Designing a Minibinder for the Phosphocarrier Protein HPr

The target is HPr from Lachnospiraceae, a small phosphocarrier protein of the bacterial sugar phosphotransferase system.

Target sequence: MVERNVTILNKLGMHARASSKFVSFVYKFKCDITIIKDNKQANAKSILNLLMMSLNCGSEVTIRVEGQDEEEVLNNVINYIENMTD

Starting binder, 91 residues: DEEDDEDEEFKEILKELIRALMALIKDAADKVKSDEEVQKIIERLMRRINDIIEKFKDEDDKKYIKKVIKKLDKMAEKFLKLLIEKKDKKD

Structure prediction before any mutation:
Amino acid sequence: MVERNVTILNKLGMHARASSKFVSFVYKFKCDITIIKDNKQANAKSILNLLMMSLNCGSEVTIRVEGQDEEEVLNNVINYIENMTD
Amino acid sequence: DEEDDEDEEFKEILKELIRALMALIKDAADKVKSDEEVQKIIERLMRRINDIIEKFKDEDDKKYIKKVIKKLDKMAEKFLKLLIEKKDKKD
């Protein structure tokens, strides 16, 4: 299990379109991917879970990855989040 | 009968989930225009979503809203699985 902090930088945050694209990107990985903020956790492969997190621009989250190639997957997910656009 | 922020949160979650699913369907339609089976599935999903939207306009029942959210979440999961399976299969 590996984890790293990252900040949501796109102005609209994890809104509907960003969430659908993010889930489509991460759904192909076999790892368990969890997004953690404060006392909330979301399965990164669930659009509903992500929307319920209410991740706005400036939100600092922890990405937790557990499974096959977890370090490579974490790097890919962090890079994706850092380069999200509206 | 208390005004609860959670009730407004579920309504907003439903709106955002519908938008997310529509965005997912639109992106898929643009990428696989030549696949007639995928296009038929997209058309069926669009009809189901429109039916839900029409019923939602007249509905403030919290229990109904939660049921619709769960149904849409399942539709999104099934559609994502279909898209991945099409990518894994060779033409």

The site is mostly helical. One stretch of the target presents Ala16, Arg17, Ser20, Val23, Ser24, Tyr27 and Lys28, while another presents Ser46 and the hydrophobic Ile47, Leu48, Leu51 and Met52. The binder faces them with helices 1 and 3. All structures and binding effects here are computed predictions, not measurements. Substitutions are always in the binder, and target residues are identified as such.

Design 1. Glu16Asp and Leu24Ile alter helix 1. Glu16 hydrogen-bonds to the backbone of target Ala16 and packs on target Leu51, while Leu24 only grazes target Ser20, Ser24 and Ile47. Versus the starting design, the pair is predicted to bind worse. No reliable pose emerges. The shorter aspartate may fall short of the backbone, but the two effects cannot be separated.

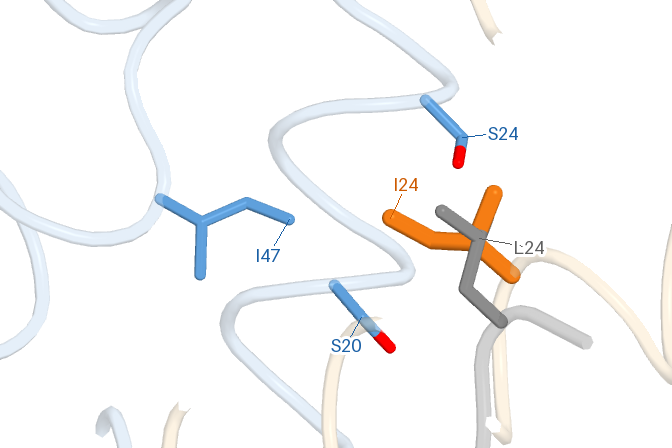
Leu24Ile beside target Ser20, Ser24 and Ile47, with the old side chain gray, the new one orange and target residues blue. Here and below, any dashes link polar atoms that lie close in one sampled model; only those that persist from model to model count as bonds in the text.

Design 2. Ile13Asp replaces a helix 1 residue resting on target Met52, and Asp73Val a helix 3 residue resting on target Leu48. Together they may render the binder less potent at binding than the starting design, according to the prediction. Its placement becomes uncertain. A charge against methionine is plausibly costly, as is removing the carboxylate at 73.

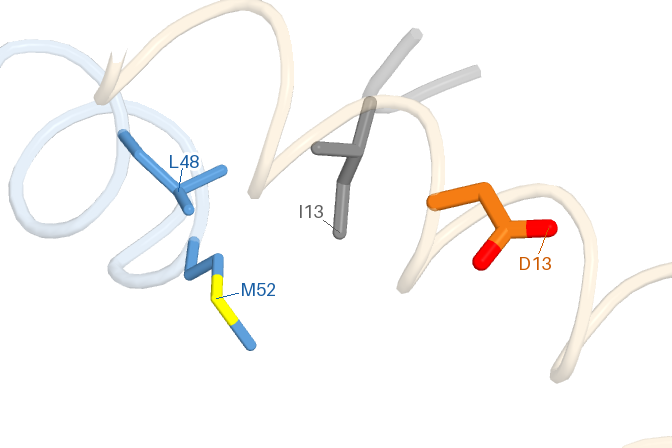
Ile13Asp near target Leu48 and Met52, with the variant laid onto the earlier pose.

Design 3. Asp73Ala alone trims the side chain that lies against target Leu48. With this substitution, predicted binding weakens. Again there is no dependable pose, suggesting that the aspartate supplies something a methyl group cannot, perhaps a polar anchor.

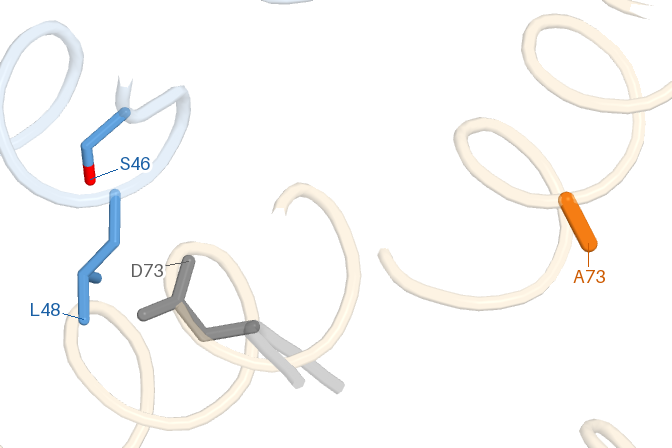
Asp73Ala near target Ser46 and Leu48, with the variant superimposed on the earlier pose.

Design 4. Leu24Glu, Asp73Glu and Ile84Leu change residues that respectively brush the target around Ser20, pack on its Leu48 and pack on its Tyr27. Versus the starting design, the combination is predicted to bind worse. The binder has no well-defined position, so contacts offer no explanation. Keeping a negative charge at 73 is not enough in this combination.

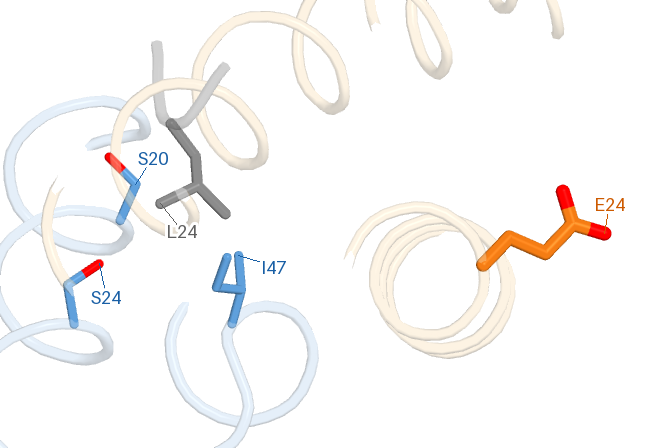
Leu24Glu near target Ser20, Ser24 and Ile47, with the variant placed on the earlier pose.

Design 5. Ile13Leu reshapes the side chain on target Met52, and Leu80Gly removes the one on target Ser24 and Tyr27. The prediction is that they may make the binder less potent at binding. No trustworthy pose results. Glycine gives up packing and tends to destabilize helices, making it the likelier cause. The starting design remains the best design so far.

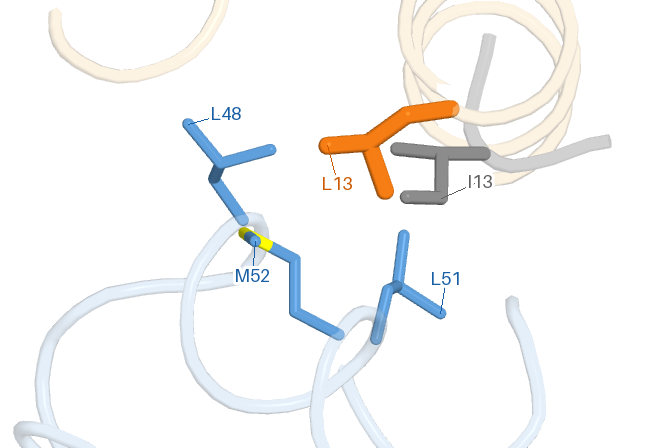
Ile13Leu beside target Leu48, Leu51 and Met52.

Design 6. Phe10Tyr adds a hydroxyl to a helix 1 ring that has no persistent target contact. With it, predicted binding improves greatly, and it is carried forward. Tyr10 makes no persistent contact either, although binder Leu17 now packs on target Leu48. The contacts do not account for so large a gain, which may come indirectly from how the helix sits.

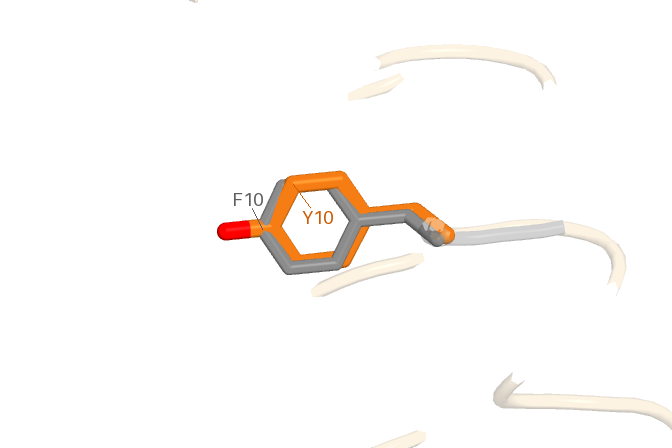
Phe10Tyr, with no target residue close enough to draw.

Design 7. Lys63Ala and Ile69Met alter helix 3, where Lys63 has no lasting target contact and Ile69 packs on target Leu48. Versus the best design so far, the pair is predicted to bind better, and both are kept. Met69 still meets that leucine, while binder Asp73 gains hydrogen bonds to target Ser46 and the backbone of target Ile47 and Leu48. Flexible methionine may let the aspartate settle there, though Ala63 could contribute.

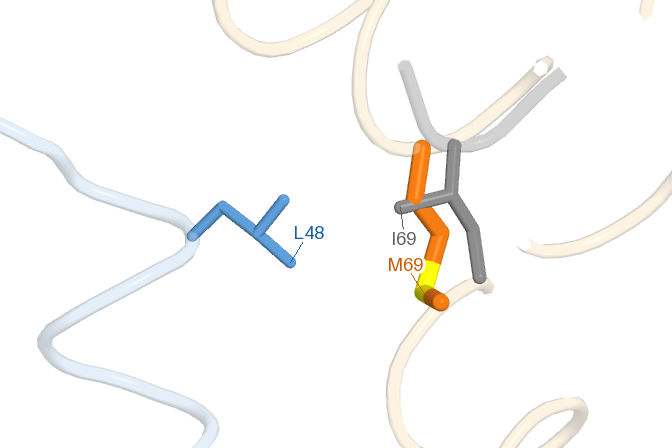
Ile69Met beside target Leu48.

Design 8. Ala20Glu in helix 1 and Ala76His in helix 3 enlarge two alanines, the first packed on target Ala16 and the second scarcely reaching target Ile47. They may leave the binder far less potent at binding, by prediction, than the best design so far. Glu20 hydrogen-bonds to target Ser20 and packs on target Ala16 and Ile47, and His76 meets target Val23 and Ile47. However, binder Glu16 loses its backbone hydrogen bond and its packing on target Leu51. The added bulk may displace helix 1.

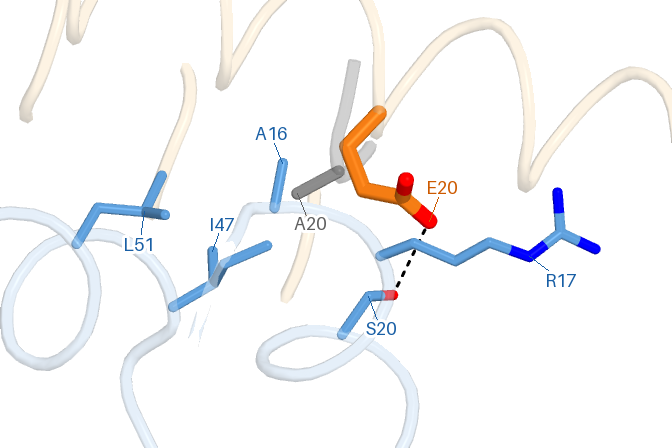
Ala20Glu among target Ala16, Arg17, Ser20, Ile47 and Leu51.

Design 9. Glu9Arg, Ala23Ile and Ile84Tyr come together. Glu9 has no regular target contact, Ala23 skims target Arg17 and Ser20, and Ile84 now rests on target Lys28. With these substitutions, predicted binding improves, and all are retained. Arg9 hydrogen-bonds to the backbone of target Met52, despite the like charge of target Lys40 nearby. Ile23 packs on target Ala16, Arg17 and Ser20. Tyr84 lies against target Tyr27 and Lys28 and hydrogen-bonds to the backbone of target Ser24. Binder Tyr10 also reaches target Met52. Larger residues seem to extend the interface at its edges, though none earns separate credit.

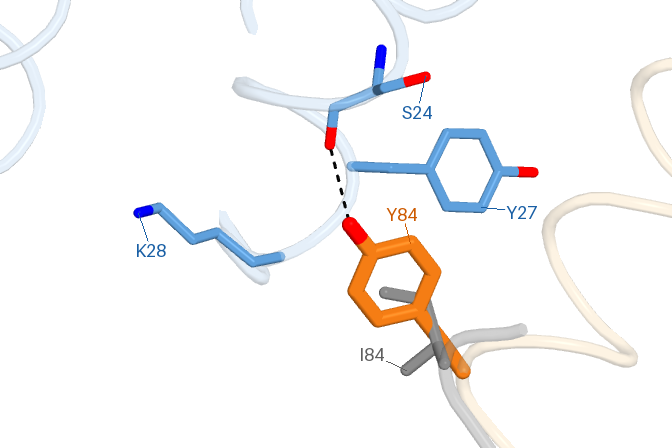
Ile84Tyr beside target Ser24, Tyr27 and Lys28.

Design 10. Glu12Thr changes a helix 1 residue with no sustained target contact. Versus the best design so far, it is predicted to bind about equally well, and it is not adopted. Thr12 also stays clear of the target, which probably explains the indifference.

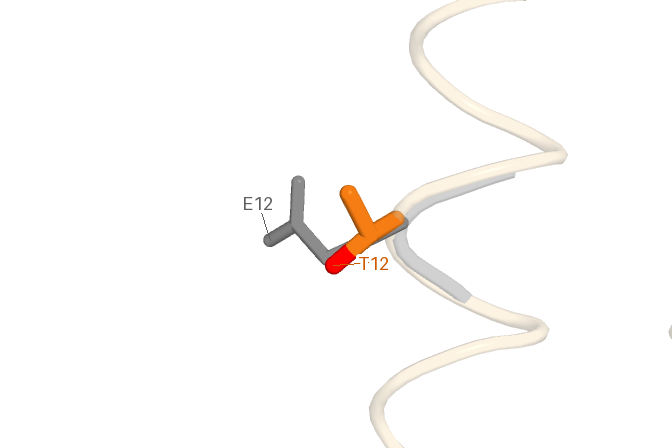
Glu12Thr, with no target residue near enough to show.

Design 11. Asn50Asp alters a helix 2 residue outside the interface, and Leu80Val shortens one packed on target Tyr27. The pair may render the binder less potent in predicted binding than the best design so far. Val80 still touches the tyrosine, and no contact is evidently lost. Valine's shorter reach and lower helix propensity could be responsible, but so could Asp50.

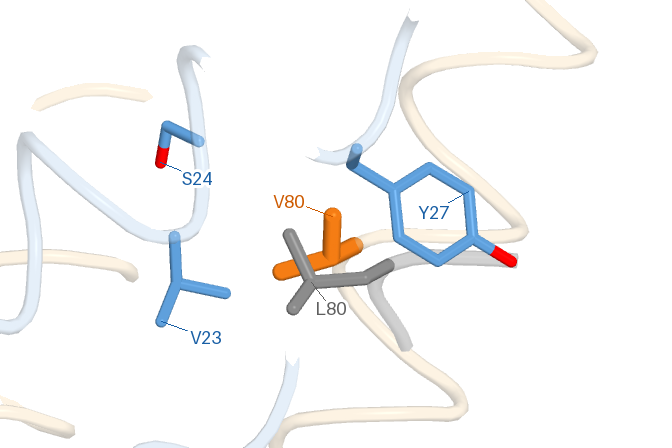
Leu80Val beside target Val23, Ser24 and Tyr27.

Design 12. Ala20Glu and Ala76His are joined by Asp60Glu in a loop. Ala20 packs on target Ala16 and Ile47, its backbone hydrogen-bonded to target Ser20, while Asp60 and Ala76 make no consistent contact. With these substitutions, predicted binding weakens greatly. Glu20 presses on target Ala16, Arg17, Ser20 and Ile47, and His76 reaches target Val23 and Ile47. Binder Glu16 loses its hydrogen bond, and both it and binder Leu17 leave target Leu51, again suggesting a displaced helix.

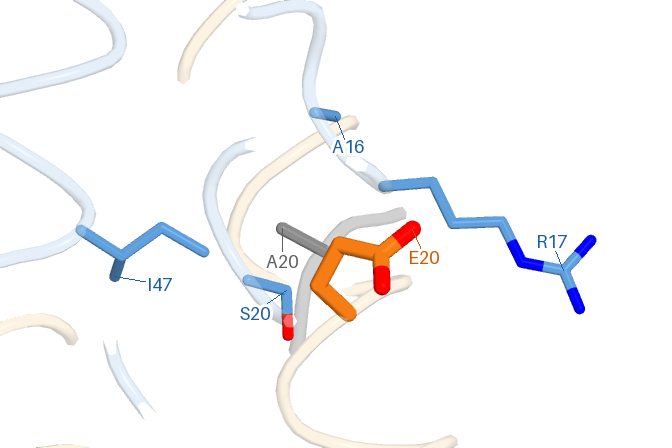
Ala20Glu among target Ala16, Arg17, Ser20 and Ile47.

Design 13. Asp1Ser at the amino terminus accompanies Ala76His, and neither old residue steadily touches the target. Versus the best design so far, the pair is predicted to bind better, and both go forward. His76 packs on target Val23 and Ile47, binder Leu80 also reaches that valine, and Ser1 stays out of contact. The ring probably fills a gap, which points to Glu20 as the main liability in designs 8 and 12.

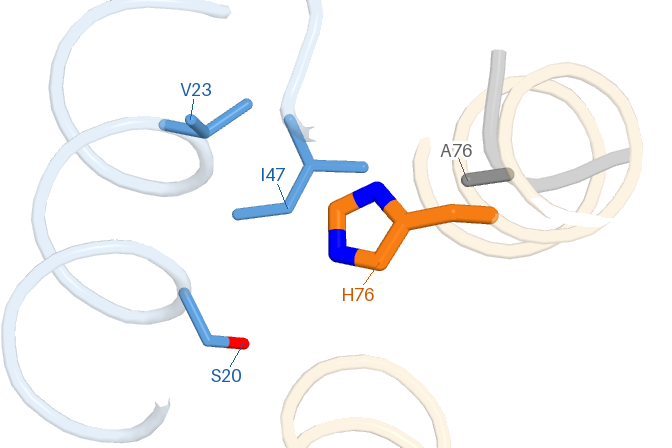
Ala76His beside target Ser20, Val23 and Ile47.

Design 14. Glu16Ser, Ala20Gly and Asp73Thr alter central contacts. Glu16 hydrogen-bonds to the backbone of target Ala16, Ala20 packs on target Ala16 and Ile47, and Asp73 hydrogen-bonds to target Ser46 and the backbone of target Leu48. These changes may make the binder far less potent in predicted binding than the best design so far. Ser16 and Thr73 keep their packing but lose those hydrogen bonds, while Gly20 loses its packing. The combined losses apparently outweigh a new salt bridge between binder Asp27 and target Lys21.

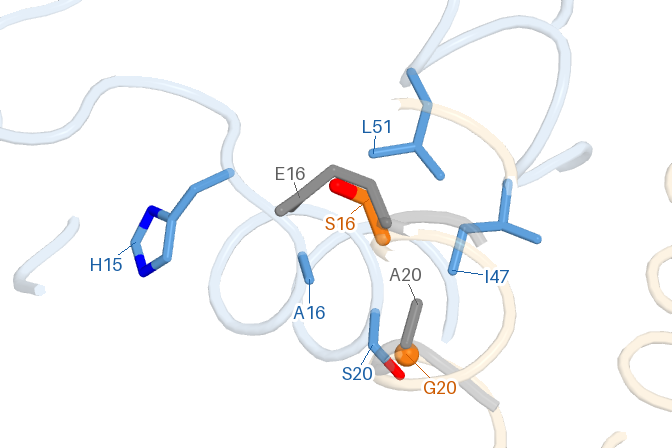
Ala20Gly and Glu16Ser near target His15, Ala16, Ser20, Ile47 and Leu51.

Design 15. Ala20Glu replaces the methyl group against target Ala16 and Ile47, and Leu83Ile changes a helix 3 residue without steady contact. With the pair, predicted binding weakens sharply. Glu20 forms a salt bridge with target Arg17 and a hydrogen bond with target Ser20, yet binder Glu16 again loses its hydrogen bond and its hold on target Leu51. Attractive new contacts seemingly cannot repay the disturbance to a neighbor.

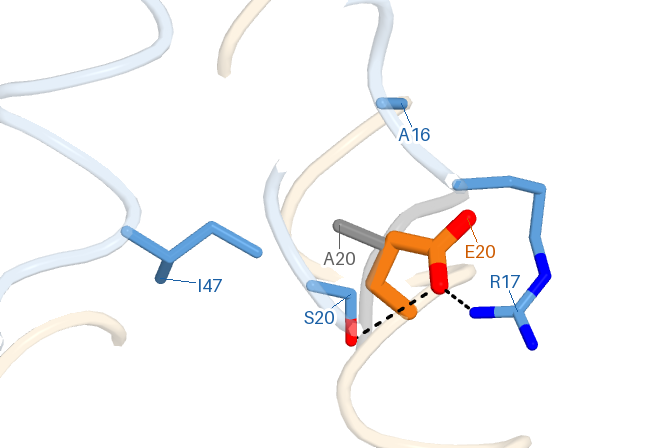
Ala20Glu beside target Ala16, Arg17, Ser20 and Ile47.

Design 16. His76Val alone replaces the ring on target Val23 and Ile47. Versus the best design so far, it is predicted to bind worse. Val76 makes no lasting contact, binder Leu80 leaves target Val23, and binder Asp73 loses its hydrogen bond to the backbone of target Leu48. Reach appears to matter more here than hydrophobicity alone.

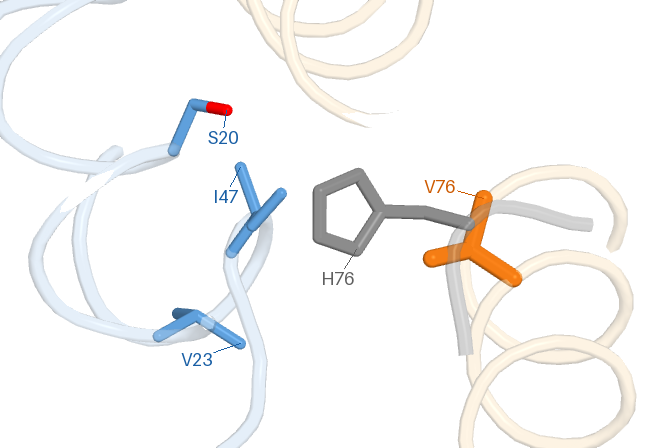
His76Val near target Ser20, Val23 and Ile47.

Design 17. Tyr10Leu removes the ring on target Met52, and Ala20Glu enlarges the residue on target Ala16 and Ile47. By prediction, they may render the binder far less potent at binding than the best design so far. Leu10 hardly reaches the methionine. Glu20 again pairs with target Arg17 while binder Glu16 loses its hydrogen bond. Since that pattern recurs without Tyr10Leu, the leucine's own cost is unclear.

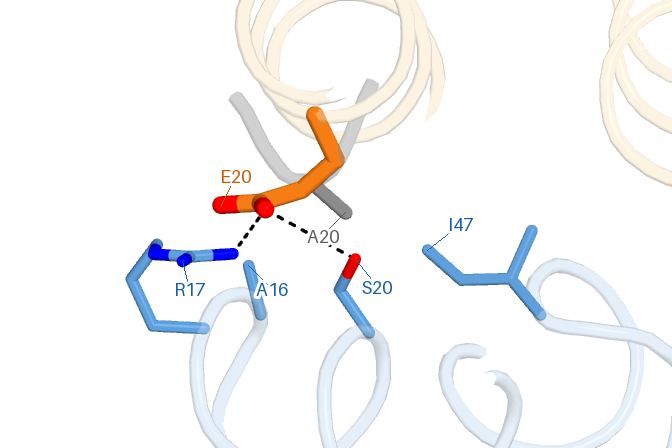
Ala20Glu with target Ala16, Arg17, Ser20 and Ile47.

The best overall is design 13, carrying Asp1Ser, Glu9Arg, Phe10Tyr, Ala23Ile, Lys63Ala, Ile69Met, Ala76His and Ile84Tyr. It has a confidently modelled interface and is predicted to bind far better than the starting design.

Final sequence: SEEDDEDERYKEILKELIRALMILIKDAADKVKSDEEVQKIIERLMRRINDIIEKFKDEDDKAYIKKVMKKLDKMHEKFLKLLYEKKDKKD

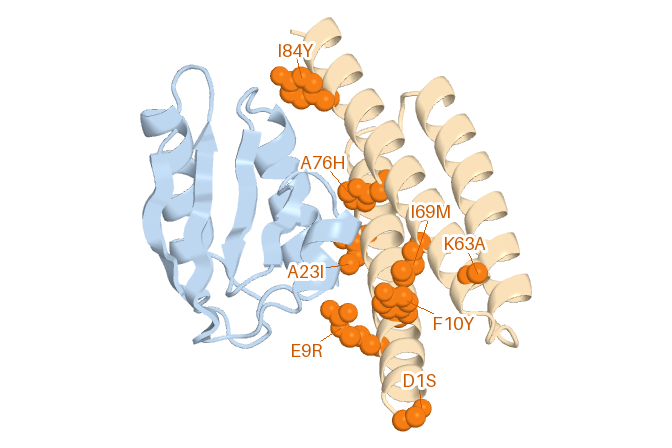
The final complex, with the target pale blue, the binder pale orange and side chains that differ from the start as orange spheres.

The predictions favor a binder that covers the target's hydrophobic patch with Ile13, Leu17 and Met69, and places a carboxylate on either side. Binder Glu16 bonds to the backbone of target Ala16, and binder Asp73 to target Ser46 and the backbone of target Leu48. Between them, binder position 20 appears to need alanine, small enough to fit yet still able to pack.

Larger side chains are favored farther out: His76 against target Val23 and Ile47, Leu80 and Tyr84 against target Tyr27, Ile23 against target Ala16 and Arg17, and Arg9 and Tyr10 by target Met52. Tyrosine at 10 gives the clearest single gain, although its cause is uncertain.

The predictions argue against replacing Asp73, shortening residues 16, 76 or 80, and putting glutamate at 20, even when it makes a salt bridge. Of these, only Asp73Ala and His76Val are tested alone, so the other cautions rest on combinations.